# Nanobody substitutions against CutA1

The target is a CutA1 divalent ion tolerance family protein from Pseudomonadota.

Target sequence: MIGDLPGDGSDIRLVYCPFADEEEARTIARTVVREQLAACANIMAPALAICHWQGELTETAEVPVLFKTALPQSKALVARIVHLHSYDEPAVLVLPVDYCPPSFRAWVMGQTLAID

Starting nanobody, numbered sequentially along the chain: EVQLVESGGGVVQPGRSLRLSCAASGFTGRIKIVHWVRQAPGKGLEWIGNIGVLDRTKYNPSLKSLVTISRDDSTNTLYLQMNSLRAEDTAIYYCAREYHTFYGSYFDYWGKGTLVTVSS

A model of the two together, with the target as the first chain:
């Protein structure tokens, strides 16, 4: 059913990335929005990352951010986030969008215009 | 080869200032977080502070008023400025790179250290 939706959001992407702390998240979010690599960024409440490391389960507090961007900008946005991120190997995920209202799509496209 | 090399140590009189350097070479990609650590004679390691992306710094609270960490990306060099030196600041000073992934972090490279002796 969902796979049959119109492609109104098919050229929109969400980029998910946790950051080491809120100051980093805020600084990087402001940078990439100012550079028009993302239309906006939602800085979320802190989350616990539970992972295996050196034979133990660890818990690390991180600040997730959800960026809203256009497909043509998504690779550049990911590269910029990786460059700015305090981690050498950050978790950065690009998520597809099946649908969004046309006015939101138009706004995202207008906020992420880049020169080729 | 990947290296961190400290320099600028030596004998200094109490009350003076000294700037140490940490030259980084051979790294693939950008160096993100570097720490300064020292070891006084007969003591364990003491963390001084670090500098990360966007030149964000963090310091050991007991040393914060006496030290400043900076970096120059054009020369790939980190600096430790120490002011109002005291005899208790006599130590071997090391820089160390923290490699940080989504699942954990570790110190993967250490310099060999530079000796600072504070004496009359």
């Amino acid at each position: 059913m969902i796979g049959d939706l119109p492609g109104d959001g098919s050229d929109i992407r969400l980029v998910y990335c946790p950051f080491a702390d809120e100051e980093e998240a805020r600084t990087i979010a402001r940078t990439v929005v100012r550079e028009q690599l993302a239309a906006c960024a939602n800085i979320m409440a802190p989350a616990l990352a539970i992972c295996h490391w050196q034979g133990e389960l660890t818990e690390t507090a991180e600040v997730p951010v959800l960026f809203k961007t256009a497909l043509p900008q998504s690779k550049a946005l990911v590269a910029r986030i990786v460059h700015l991120h305090s981690y050498d190997e950050p978790a950065v995920l690009v998520l597809p969008v099946d649908y969004c209202p046309p006015s939101f799509r138009a706004w995202v496209m207008g906020q992420t215009l880049a020169i080729d | 080869e990947v290296q961190l090399v400290e320099s600028g140590g030596g004998v200094v009189q109490p009350g003076r200032s000294l700037r140490l350097s940490c030259a980084a070479s051979g790294f693939t990609g950008r160096i993100k977080i570097v720490h300064w650590v020292r070891q006084a004679p007969g003591k364990g390691l003491e963390w001084i502070g670090n500098i990360g992306v966007l030149d964000r710094t963090k310091y050991n609270p007991s040393l914060k008023s006496l030290v400043t960490i900076s970096r120059d990306d054009s020369t790939n060099t980190l600096y430790l400025q120490m002011n109002s030196l005291r005899a208790e600041d006599t130590a071997i000073y090391y820089c160390a790179r923290e490699y940080h992934t989504f699942y954990g972090s570790y110190f993967d490279y250490w310099g060999k250290g530079t000796l600072v002796t504070v004496s009359s």

All structures and effects on binding below are computed by a model, not measured.

## CDR3 and CDR1 along the target's H85–A91 loop

The first variant combines I33->V in CDR1 with Y99->F in CDR3. I33 only grazes target S86, while Y99 rests on target D88 and E89 and hydrogen-bonds to E89. Carrying both substitutions, the binder is about unchanged in predicted binding, so the starting design stays. F99 still lies against both acidic residues, suggesting that the hydroxyl is dispensable.

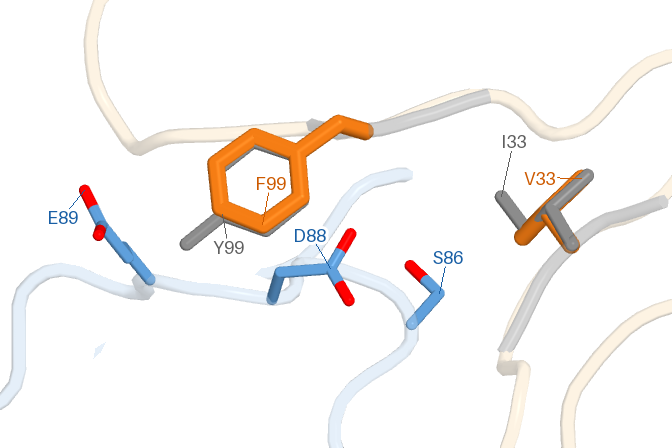
Y99->F and I33->V beside target S86, D88 and E89, with old side chains gray, new ones orange and target residues blue. Only one of the repeated predictions is pictured each time, with dashes for its possible hydrogen bonds; only those that persist from model to model count as bonds in the text.

Next, Y99->H changes the same ring, and G104->L enlarges a CDR3 glycine that skims target W53. With these built in, the target is expected to find the binder a far looser partner, and both are dropped. The model cannot place this variant reliably, so no contacts explain the loss.

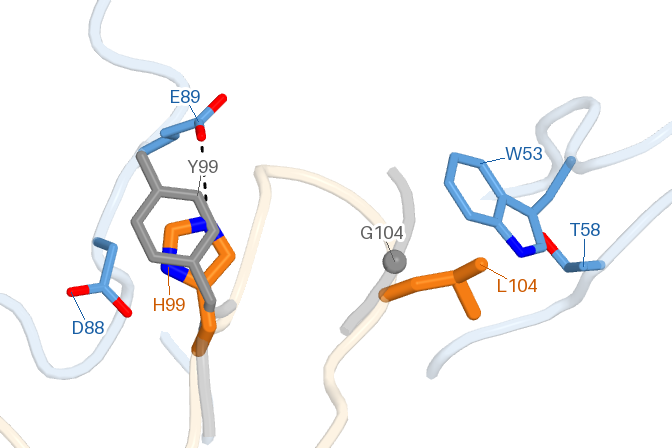
Y99->H and G104->L with target W53, T58, D88 and E89.

F102->Y, G104->N and S105->D come together in CDR3. F102 pairs its backbone with target E89 and covers P90 and A91; the other two brush target W53. For predicted binding, the combination is very harmful and is discarded. No dependable complex emerges. This variant and the previous one both replace G104, so the loop may need glycine's flexibility, though neither isolates it.

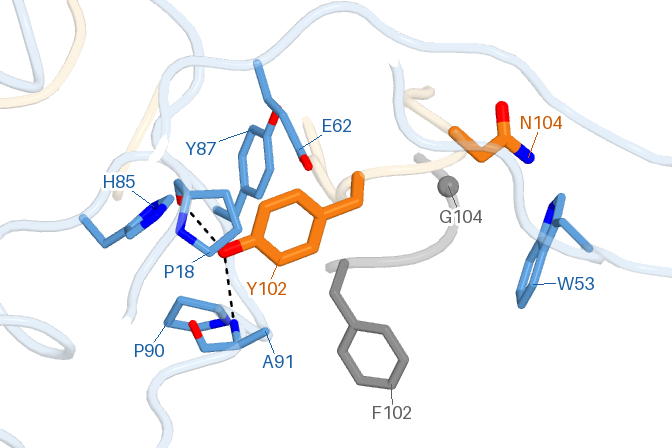
F102->Y and G104->N near target W53, Y87, P90 and A91.

R30->K alters a CDR1 residue with no lasting target contact. It would seem to leave modelled affinity where it was, and R30 stays. K30 just reaches target H83 and D88, consistent with a peripheral position.

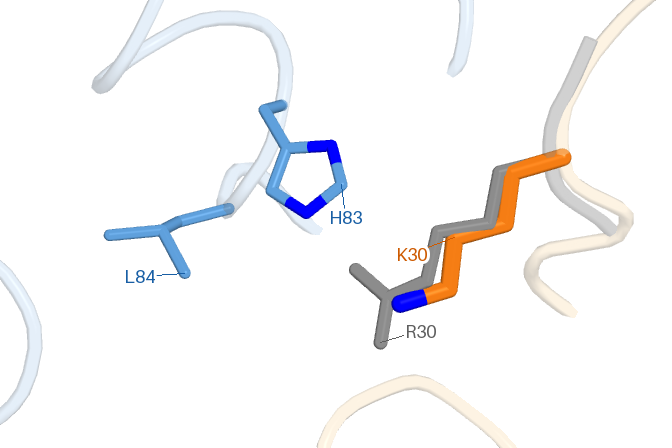
R30->K near target H83 and L84.

The next variant carries K32->T, H100->I and T101->D. K32, in CDR1, hydrogen-bonds to the target backbone at V82, H85 and Y87. H100 lies on target Y87 and pairs backbones with D88 and E89, while T101 touches target E89. In the prediction, the set appears to compromise binding severely, and it is rejected. The binding geometry is uncertain. Losing lysine's hydrogen bonds and placing an acid beside target E89 are both plausible causes.

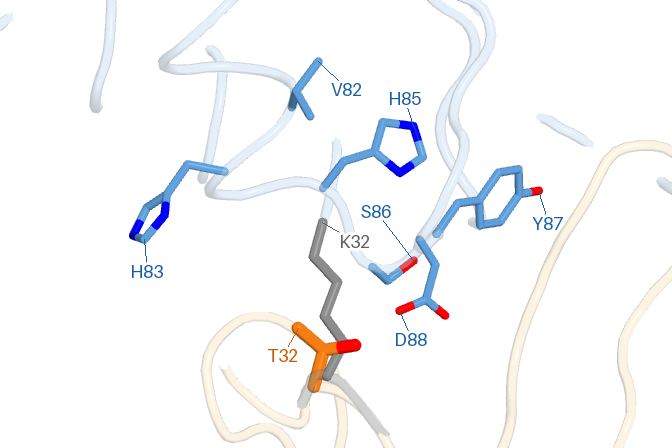
K32->T, laid onto the earlier design's pose, with target V82, H85, Y87 and D88.

## The target's helices and the pocket beside Y87

L54->F changes a CDR2 residue resting on target T27, and H100->R replaces the histidine over target Y87. Carrying the pair, the binder is improved in predicted binding and becomes the best design so far. F54 reaches target I28 and L84 as well as T27, while R100 preserves the histidine's contacts. Fuller coverage of a hydrophobic helical patch may help, as may positive charge near the target's acidic loop; their shares cannot be separated.

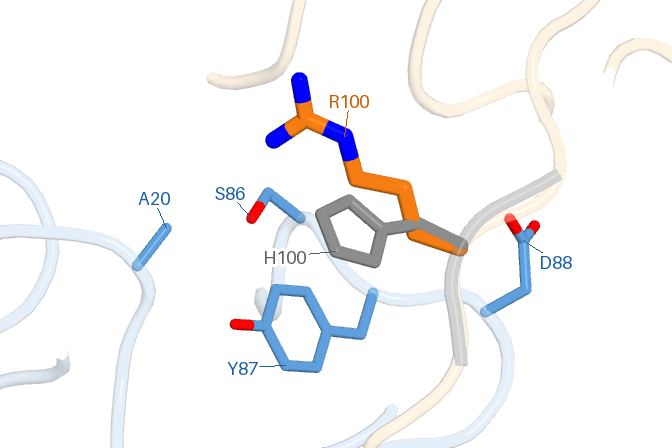
H100->R with target A20, S86, Y87 and D88.

F102->H alone replaces the ring over target P90 and A91. If it is introduced, the target is predicted to find the binder a much unchanged partner, so F102 remains. H102 keeps the backbone pairing, lies against target Y87 and A91, and hydrogen-bonds to E62. The polar contact may offset lost hydrophobic packing.

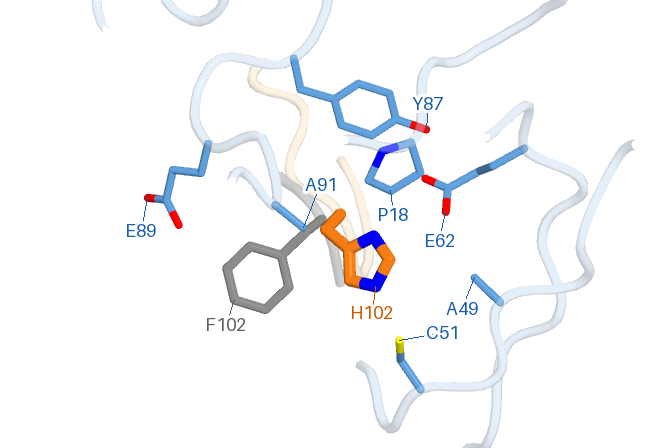
F102->H among target E62, Y87, E89 and A91.

F102->M is paired with Y106->T, which removes a CDR3 ring from target W53. For computed binding, the pair is harmful and is not kept. M102 contacts target Y87 and A91, but T106 only grazes target Q54. Binder Y103 gains a backbone hydrogen bond to target T58, and binder K32 loses its packing against target H85. Less coverage of the tryptophan is a plausible cost, though methionine may contribute.

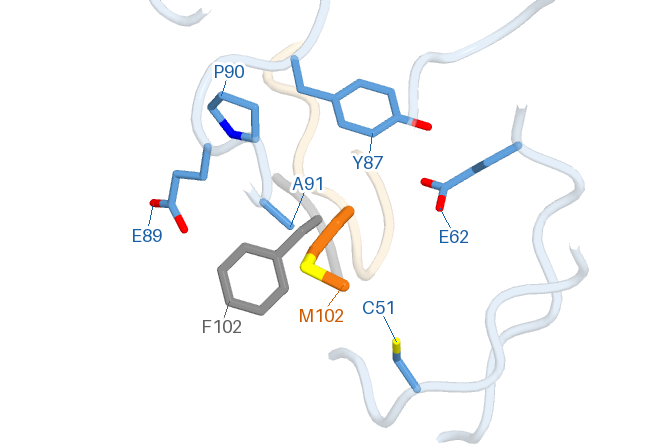
F102->M among target Y87, E89, P90 and A91.

## CDR2 and the acidic patch at target D21 and E23

R56->Y comes with Y106->R. R56, in CDR2, forms salt bridges with target D21 and E23, and Y106 leans on target W53. Together they seem to leave predicted affinity lower, and neither is retained. Y56 touches target E23 and hydrogen-bonds to T27, but the salt bridges vanish and R106 finds no stable partner. Either loss could matter.

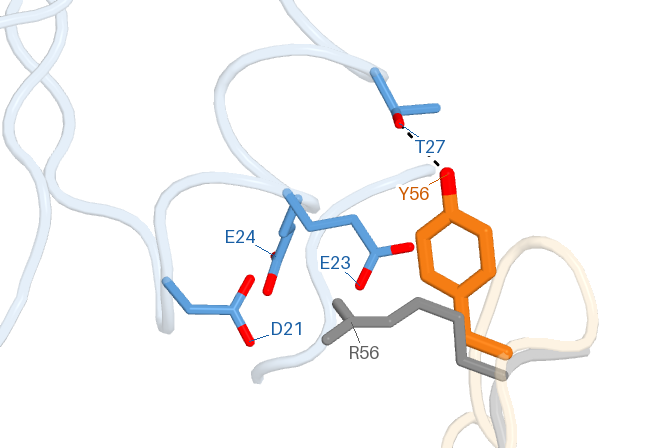
R56->Y with target D21, E23, E24 and T27.

R56->Y recurs with R30->I and S105->V, at positions that lightly touch target H83 and W53, respectively. By the model, this set appears to compromise binding and is set aside. Y56 again bonds to target T27, I30 and V105 remain marginal, and binder K58 picks up a salt bridge to target D21. Both variants lacking R56 decline, suggesting that this acidic patch prefers arginine to a neutral ring.

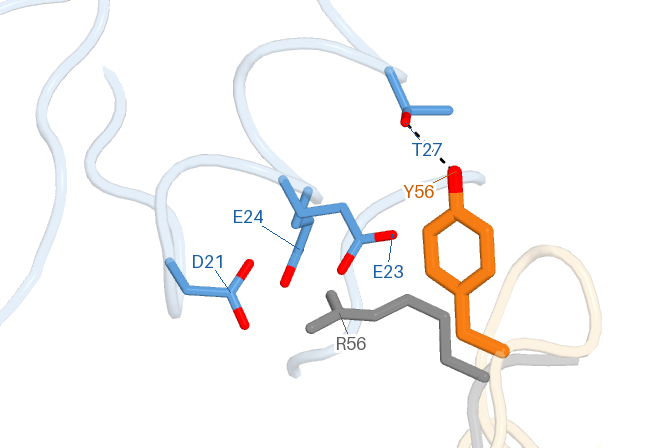
R56->Y facing target D21, E23 and T27.

R30->E reverses the charge near target H83, while V53->T adds a hydroxyl to a CDR2 residue resting on target S86. Carrying both, the binder is about level with the best design so far in modelled binding, and neither is adopted. E30 hydrogen-bonds to target H83, whereas T53 only skims target L84, H85 and S86. The effects may be small or may cancel.

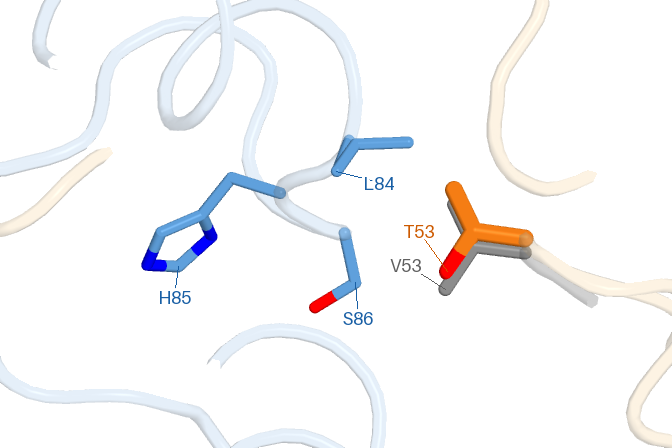
V53->T beside target L84, H85 and S86.

F54->H replaces the ring spanning target T27, I28 and L84. With it, the target is expected to find the binder a looser partner, so F54 stays. H54 retains only the T27 contact. This single substitution supports the inference that the target's aliphatic side chains favor a large nonpolar ring.

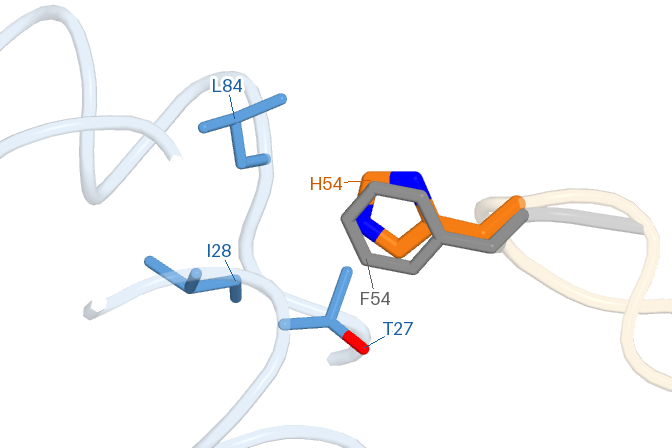
F54->H with target T27, I28 and L84.

## CDR3 and the target's strands

Y99->L and Y103->W change two CDR3 tyrosines, the first on target D88 and E89, the second on target C51 and W53. For predicted binding, the pair is detrimental and is dropped. L99 loses target E89, and W103, despite its size, loses target C51. The first site may prefer a six-membered ring, or the second may lack room.

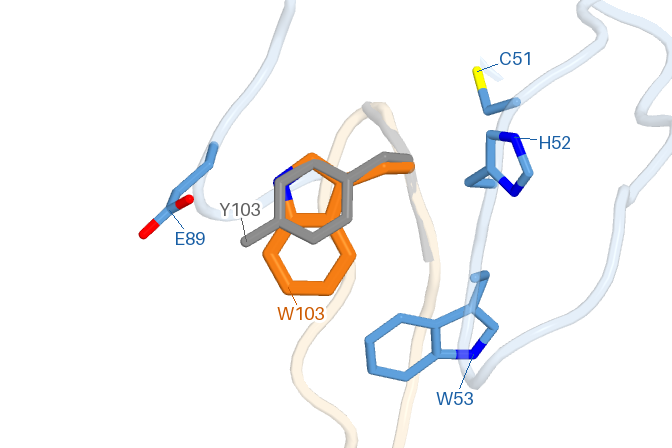
Y103->W near target C51, H52, W53 and E89.

F102->R puts a long, charged side chain in place of the ring on target P90 and A91. It would seem to leave computed affinity lower and is not kept. R102 gains a salt bridge to target E62 and a backbone hydrogen bond to target T60, but binder positions 100 and 102 both lose their backbone pairing with target E89. That pairing is probably worth more than the new bonds.

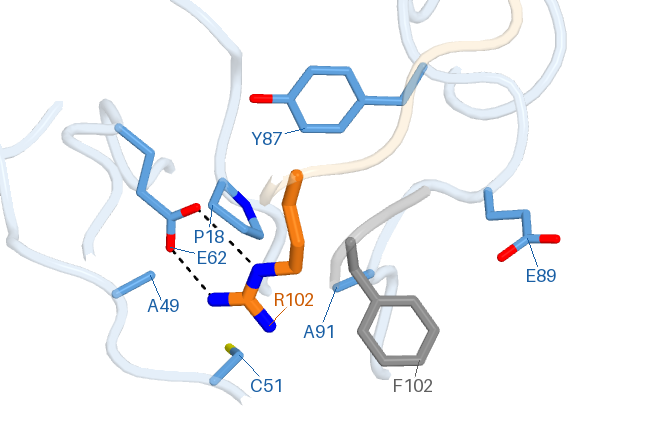
F102->R among target E62, Y87, E89 and A91.

V53->T and F102->H return alongside Y103->A. On the target, the valine touches S86, the phenylalanine P90 and A91, and the tyrosine C51 and W53. In the prediction, the trio appears to boost binding, and all three are carried forward. T53 holds target S86, and H102 keeps target E89 and A91. A103 still touches target C51 and W53 and adds a backbone hydrogen bond to T58, while binder T101 now meets target W53. A smaller residue at 103 may let CDR3 settle closer, although alanine is not tested alone.

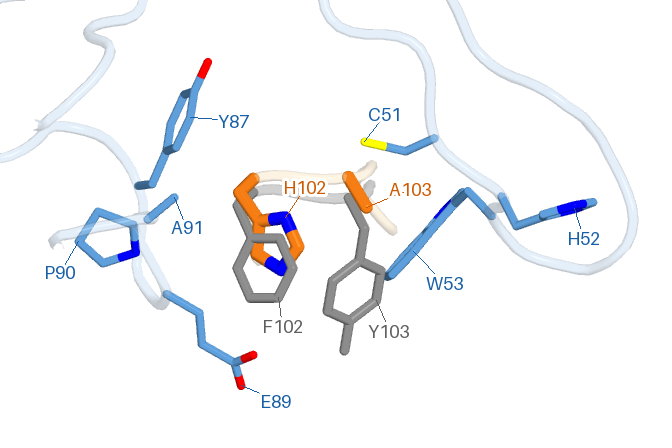
F102->H and Y103->A with target C51, W53, E89 and A91.

## The rim near target W53 and S86

D55->G changes a CDR2 residue with no persistent target contact, and S105->D one that brushes target W53. Carrying these, the binder is impaired in predicted binding, and the best design so far stands. Neither new residue gains a contact, and binder T53 no longer rests on target S86. An indirect change in loop shape is possible, but the contacts do not settle the cause.

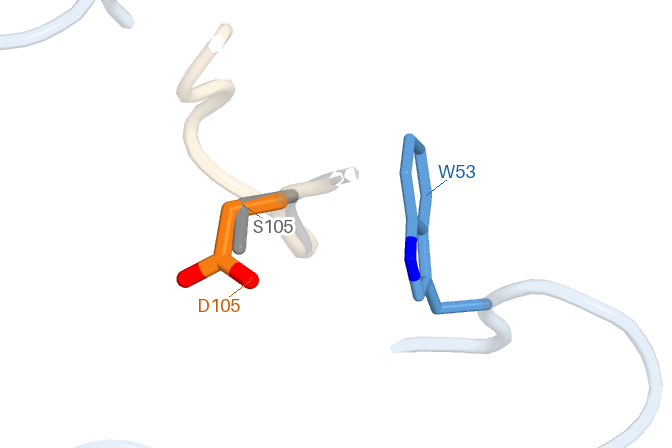
S105->D beside target W53.

I33->T makes the CDR1 residue grazing target S86 smaller and polar. If it is engineered in, the target is predicted to find the binder a tighter partner, and it is kept. T33 itself still hardly touches the target. However, binder R100 gains a hydrogen bond to target S86, and binder K32 shifts its packing from target S86 to D88. The benefit looks indirect, and since the variant containing V33 was neutral, polarity may matter more than size.

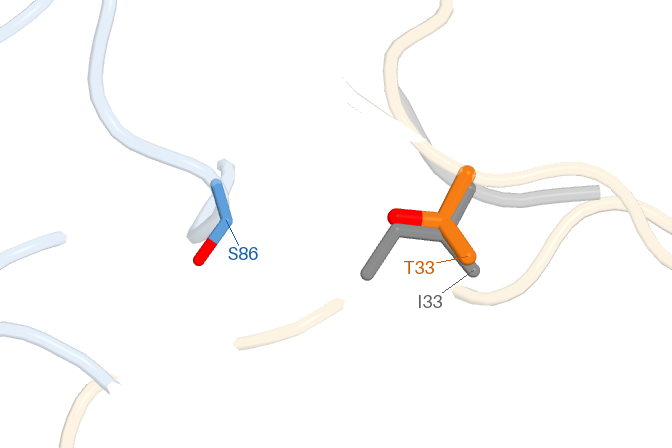
I33->T beside target S86.

## The whole interface

The overall best design carries I33->T, V53->T, L54->F, H100->R, F102->H and Y103->A. It is predicted to bind far better than the starting design, with a confidently modelled interface.

Final sequence: EVQLVESGGGVVQPGRSLRLSCAASGFTGRIKTVHWVRQAPGKGLEWIGNIGTFDRTKYNPSLKSLVTISRDDSTNTLYLQMNSLRAEDTAIYYCAREYRTHAGSYFDYWGKGTLVTVSS

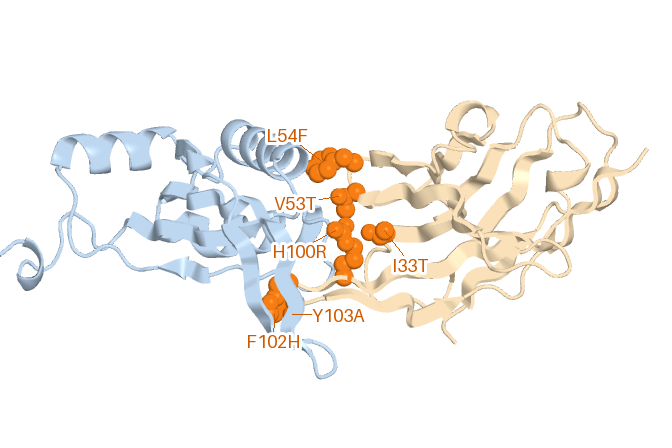
The final complex, with the target pale blue, the binder pale orange and side chains that differ from the start as orange spheres.

The predictions favor a binder that grips the target's H85–A91 loop through backbone pairing at binder positions 100 and 102, with K32 bonding to the target backbone and R97 bridging to target D88. Around this core, they favor tyrosine or phenylalanine at binder position 99, histidine or phenylalanine at 102, and threonine at 33. Arginine at 100 and alanine at 103 belong to favorable combinations. Three more binder residues extend the interface: nonpolar F54 on target I28 and L84, positive R56 at target D21 and E23, and aromatic Y106 on target W53.

The predictions disfavor histidine at binder position 54 and arginine at 102, where a new salt bridge comes at the expense of backbone pairing. Less certainly, because the evidence comes from combined substitutions, they argue against replacing binder K32, R56, G104 or Y106, or adding acidic residues to CDR3.